# Design review: a minibinder for a Pseudonocardiaceae ABM domain-containing protein

The starting design is a helical minibinder of 92 residues: SVYEDLAKYLKENGVEEKSPEEIEKLIDEFFERVKKEFPEYKEELEAAAFMSSMMFIFMVKAKKSAASISKFLAMLESMPSKVPSVLEIANQ

Its target is an ABM domain-containing protein from Pseudonocardiaceae: MIFIALKAKIRPEKRDEWLKGIAQYTADVNAEPGNISFEYFESTEHPNEFAILEAFVDSAAGEAHVAMDHVKKFFEWMPYQVAERPKIIYQELDGWNDMAEVTPAE

The binder lays helix 3 across a largely nonpolar surface. Its Phe50, Met51 and Met54 gather around target Phe75, while its Phe58 sits between target strands and the helix bearing Val66. At the edges, binder Asp28 and Glu32 form salt bridges with target Arg85, and binder Lys71 pairs with target Glu63.

All structures and binding effects described here are computed predictions, not measurements. Each candidate is compared with the reference, the best design up to that point, and substitutions always refer to the binder.

## 1. Ile57Phe/Phe58Gln

When introduced into this binder, Ile57Phe/Phe58Gln is predicted to impair binding. In the reference, Ile57 rests on target Ile88 and Tyr90, and Phe58 lies among target Ile4, Phe56, Gly62, His65 and Val66. The candidate cannot be placed reliably on the target. A polar amide may suit that greasy site poorly, though added bulk at position 57 could also be responsible.

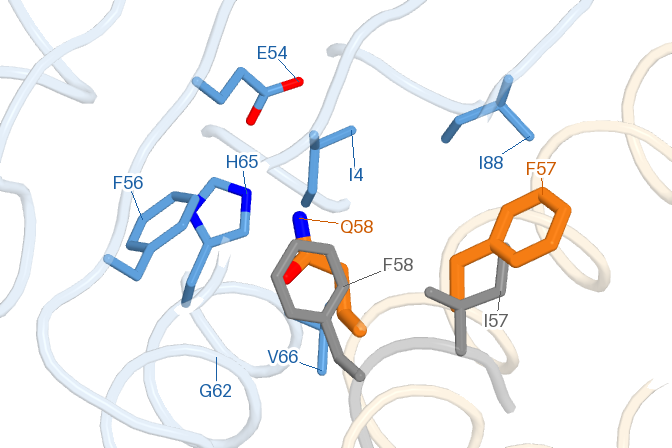
Ile57Phe/Phe58Gln, with old side chains in gray, new ones in orange, and target residues including Ile4, Phe56, Val66 and Ile88 in blue. Each close-up shows one of several predicted models, with close polar atoms joined by dashes; the text counts only contacts that most of the models share.

## 2. Ala62Val

Ala62Val has essentially no effect on predicted binding. This helix 3 position trades contact with target Tyr90 for target Ile2. Binder Lys61 gains a hydrogen bond to that tyrosine, while binder Phe50 loses target Met78. Gains and losses may cancel, and the starting design remains the reference.

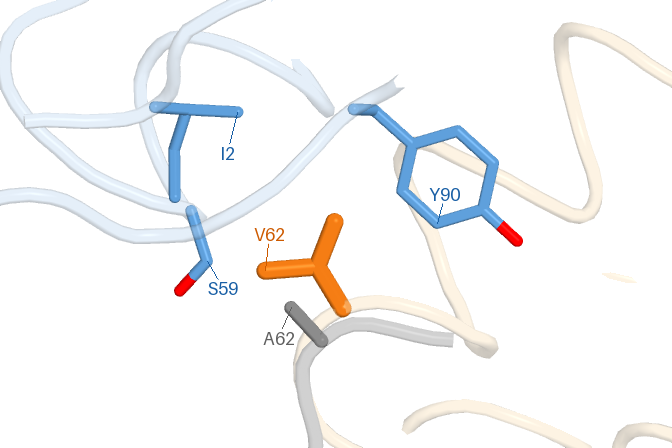
Ala62Val beside target Ile2, Ser59 and Tyr90.

## 3. Glu43Gln

With Glu43Gln, the complex is expected to form about as readily as before. Both side chains lean on target Tyr80 from helix 3, suggesting that this contact does not need a negative charge. The substitution is not kept.

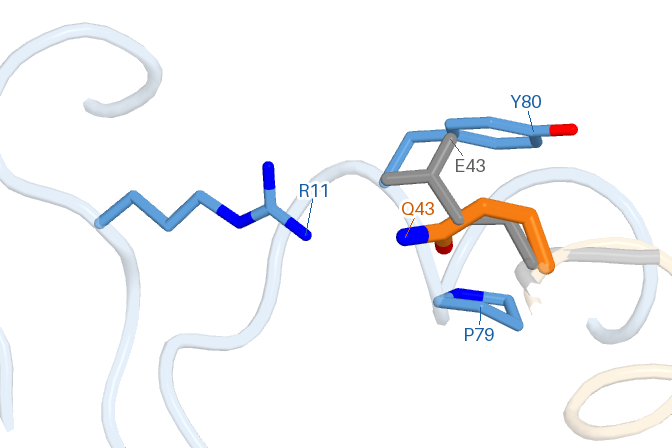
Glu43Gln with target Arg11, Pro79 and Tyr80.

## 4. Met51Tyr

The substitution here is Met51Tyr, and computed affinity improves greatly. Tyrosine keeps methionine's contacts with target Lys72 and Phe75, adds target Glu76, and hydrogen-bonds to the backbone of target Val66. Elsewhere, binder Tyr3 gains a hydrogen bond to target Glu76, and binder Ile57 leaves target Ile88.

The likely advantage is a rigid ring that covers nonpolar surface while holding a hydroxyl within reach of the target backbone. This candidate becomes the reference.

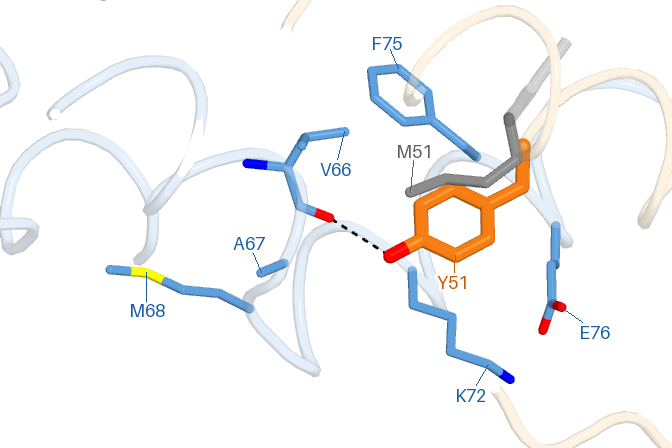
Met51Tyr among target Val66, Lys72, Phe75 and Glu76.

## 5. Tyr51Arg/Ile57Gln

Modelled binding after Tyr51Arg/Ile57Gln is far weaker, and no dependable arrangement of the complex emerges. The pair removes both the ring anchored to the target Val66 backbone and the aliphatic contact with target Tyr90. Flexible, polar replacements probably serve these surfaces badly, and arginine may be repelled by target Lys72, but the two effects cannot be separated.

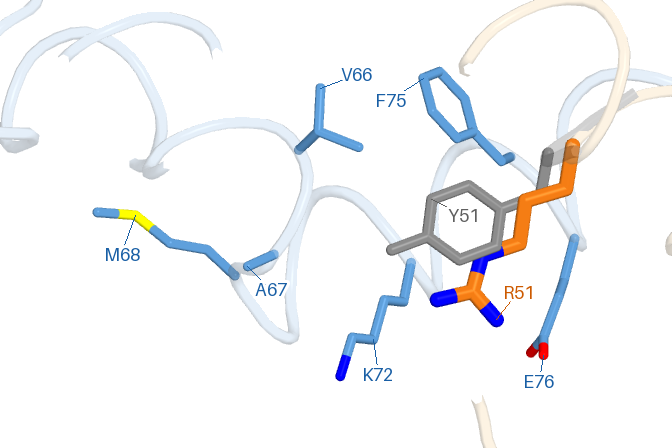
Tyr51Arg with target Val66, Lys72, Phe75 and Glu76.

## 6. Phe50Leu

With Phe50Leu, the binder is predicted to hold the target less avidly. In the reference, Phe50 spans target Phe75, Met78, Pro79 and Pro86. Leucine retains all but Pro86, and binder Ile57 recovers target Ile88. The shorter reach appears costly in these surroundings, so the reference stands.

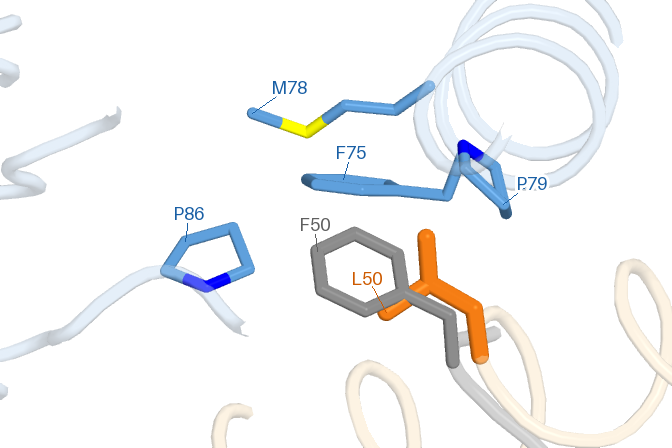
Phe50Leu against target Phe75, Met78, Pro79 and Pro86.

## 7. Ala62Gly

Introducing Ala62Gly improves predicted binding. Alanine's methyl group lies against target Tyr90, whereas glycine only grazes the ring. No new contact appears, so the contacts do not explain the gain. Ala62Gly joins Met51Tyr in the reference.

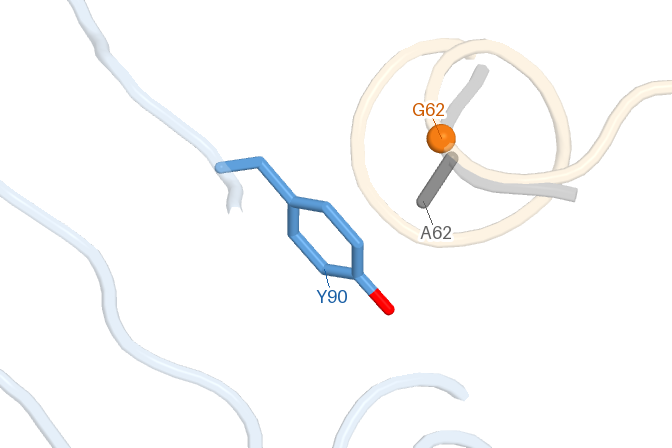
Ala62Gly next to target Tyr90.

## 8. Met55Val

Met55Val weakens computed binding. Either residue makes only glancing contact with target Val66 from helix 3, and the backbone of binder Pro80 even gains a hydrogen bond to target Lys72. The cause is not evident at the interface, although β-branched valine's lower helix preference may contribute. Met55 stays.

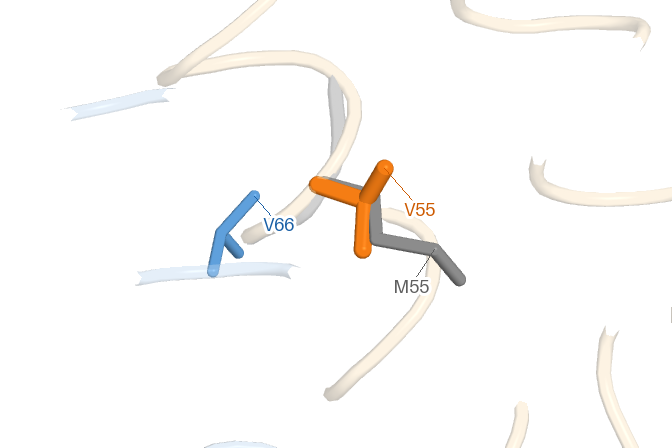
Met55Val next to target Val66.

## 9. Phe50Leu in the Gly62 background

When Phe50Leu is made in the current reference, the complex is expected to form less readily. Leucine again falls short of target Pro86. Binder Glu43 also loses its backbone hydrogen bond to target Tyr80, and binder Tyr51 parts from target Glu76, suggesting a looser seat for helix 3. The candidate is set aside.

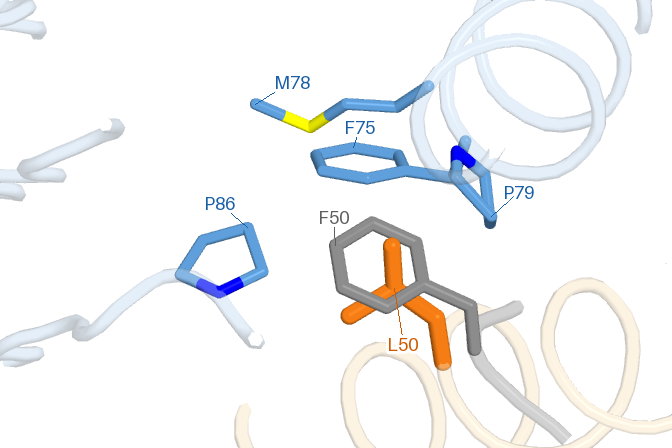
Phe50Leu with target Phe75, Met78, Pro79 and Pro86.

## 10. Tyr3Leu/Phe58Met

This candidate carries Tyr3Leu/Phe58Met, and predicted affinity falls sharply. On helix 1, leucine cannot reproduce the hydrogen bond from Tyr3 to target Glu76. Met58 keeps target Ile4, Gly62 and Val66 and picks up Phe56, but gives up His65 and Tyr90. Binder Ala47 and Tyr51 lose touch with target Glu76 as well. The loss of either aromatic residue, or both, could account for the decline.

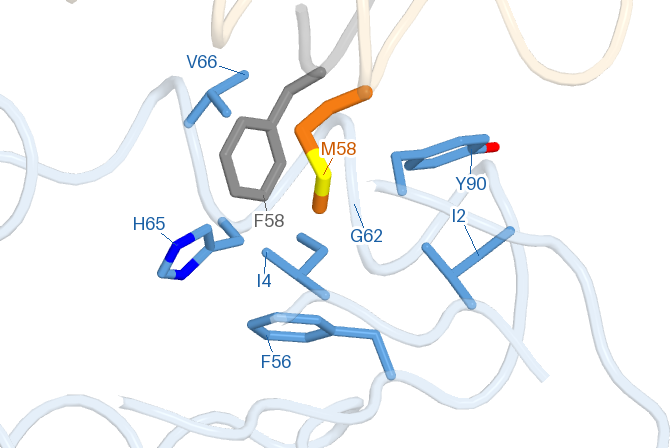
Phe58Met among target Ile4, Phe56, His65, Val66 and Tyr90.

## 11. Asp28Arg/Phe58Thr

Binding after Asp28Arg/Phe58Thr is computed to be much weaker. Reversing the charge on helix 2 abolishes the salt bridge to target Arg85. Threonine reaches only target Val66 and Tyr90, leaving Ile4, Gly62 and His65, and binder Ile57 slips off target Tyr90. A broken charge pair and an underfilled site are both plausible causes.

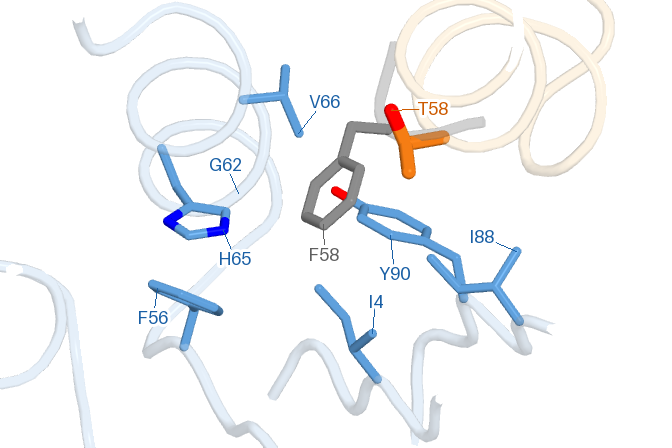
Phe58Thr with target Ile4, Gly62, His65, Val66 and Tyr90.

## 12. Lys71Met/Met75Phe

With Lys71Met/Met75Phe, the binder is expected to engage the target far less avidly. In the reference's helix 4, Lys71 pairs with target Glu63 and Met75 covers target Val66 and Ala67. The candidate's position is too uncertain to assign contacts. Methionine cannot form the salt bridge, and a stiff ring may not fit where a flexible chain does, but neither change is tested alone.

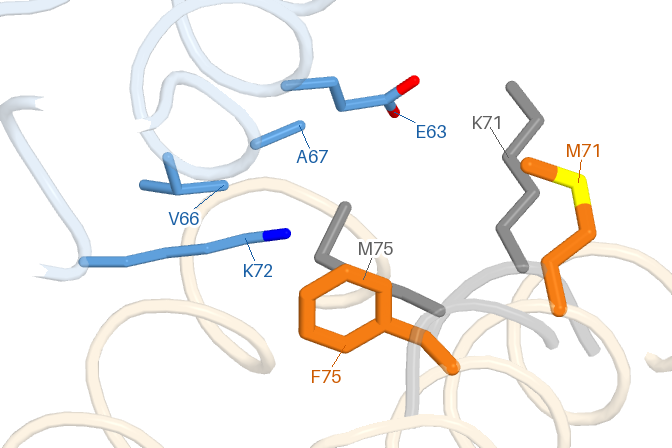
Lys71Met/Met75Phe facing target Glu63, Val66, Ala67 and Lys72.

## 13. Ala47Ile

Placed in this binder, Ala47Ile severely impairs predicted binding. Alanine tucks against target Glu76 from helix 3, and with isoleucine there is no trustworthy model of the complex. A bulky, β-branched side chain probably prevents the helices from approaching closely.

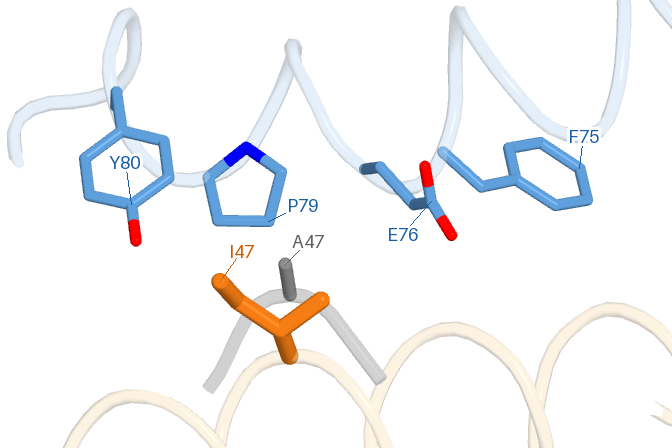
Ala47Ile near target Phe75, Glu76, Pro79 and Tyr80.

## 14. Asn91Leu

Asn91Leu leaves modelled binding about the same. Neither residue at this helix 5 position makes lasting contact with the target, so the added hydrophobicity presumably has nothing to act on. The reference keeps Asn91.

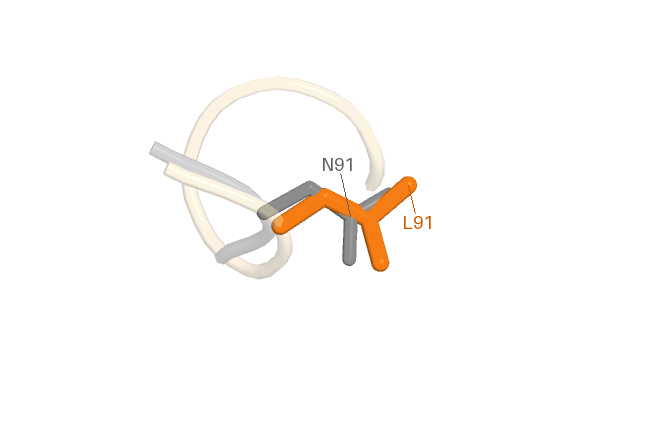
Asn91Leu, with no target residue near enough to be drawn.

## 15. Ala47Pro/Gly62Glu

After Ala47Pro/Gly62Glu, the complex is predicted to form less readily. Pro47 keeps target Glu76 and adds Tyr80, against which binder Glu43 no longer rests. Glu62 meets target Tyr90 more fully than glycine does. The extra contact may be outweighed by proline straining helix 3 or by a charge beside nonpolar surface. Neither substitution is carried forward.

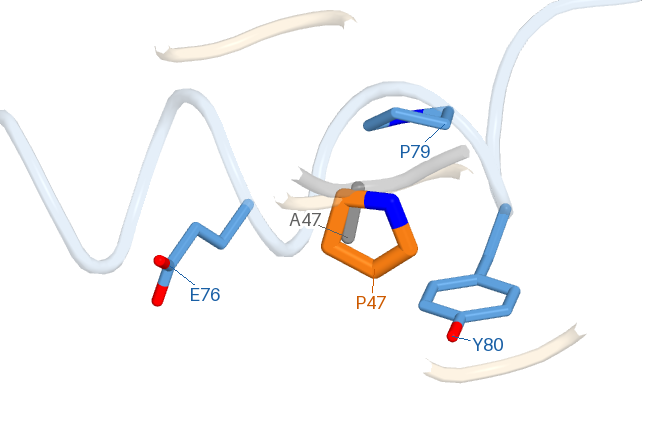
Ala47Pro beside target Glu76, Pro79 and Tyr80.

## 16. Phe50Leu/Met54Val

The substitutions here are Phe50Leu/Met54Val, and computed affinity improves. Both smaller residues stay on target Phe75, though position 50 loses target Pro86 and position 54 loses target Ile88. Binder Tyr51 now reaches target Val71, while the backbone hydrogen bond from binder Glu43 to target Tyr80 disappears.

Phe50Leu alone is unfavorable against this same reference, so Met54Val helps when Leu50 is present. Its effect beside Phe50 is unknown. Trimming both neighbors, a helical turn apart, may let helix 3 settle differently around target Phe75. Both are kept.

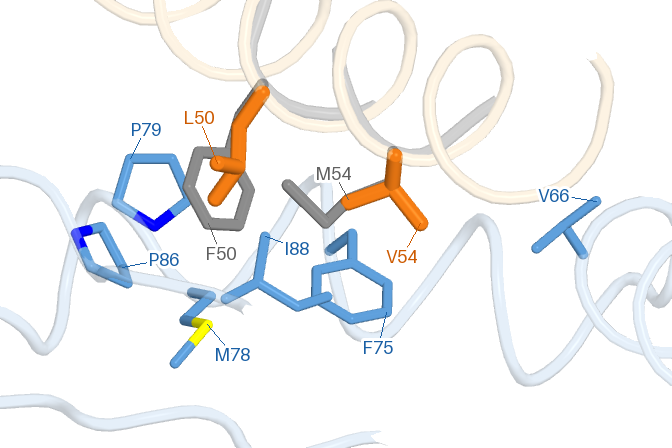
Phe50Leu/Met54Val with target Phe75, Met78, Pro79, Pro86 and Ile88.

## The final design and what the target wants

The best design overall carries Phe50Leu/Met51Tyr/Met54Val/Ala62Gly: SVYEDLAKYLKENGVEEKSPEEIEKLIDEFFERVKKEFPEYKEELEAAALYSSVMFIFMVKGKKSAASISKFLAMLESMPSKVPSVLEIANQ

Its interface is modelled with confidence, and it is predicted to bind far better than the starting design.

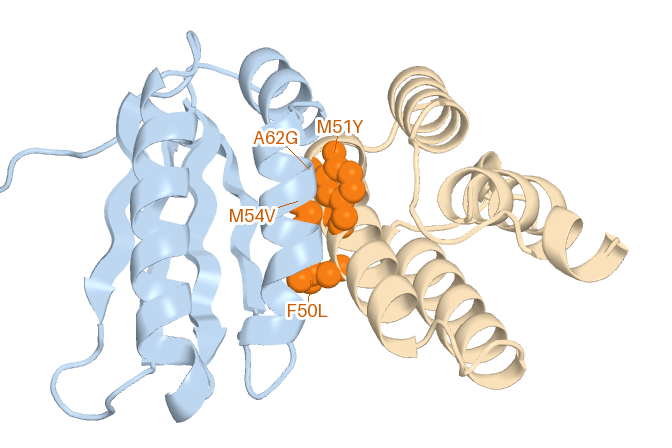
The whole final complex, with the target in pale blue, the binder in pale orange, and side chains that differ from the start as orange spheres.

The predictions favor an interface carried by aromatic residues on binder helix 3. Tyr51 has the clearest support, combining contact around target Phe75 with a hydrogen bond to the target Val66 backbone. Phe58 fills the site bounded by target Ile4, His65, Val66 and Tyr90, with nonpolar Ile57 beside it. Every candidate replacing Phe58 or Ile57 fares worse, though always with a second substitution present.

Around these anchors, the predictions favor modest binder side chains: alanine at 47, glycine at 62, and leucine at 50 provided valine occupies 54. Methionine is preferred to valine at 55. On less direct evidence, it is worth preserving binder Tyr3, Asp28 and Lys71 opposite target Glu76, Arg85 and Glu63, respectively, along with binder Met75 over target Val66 and Ala67.

They argue against branched bulk at binder position 47 and, more tentatively, against polar residues at 57 and 58, arginine at 51 and proline within helix 3. Neutralizing binder Glu43 or making the outlying Asn91 hydrophobic brings no predicted benefit.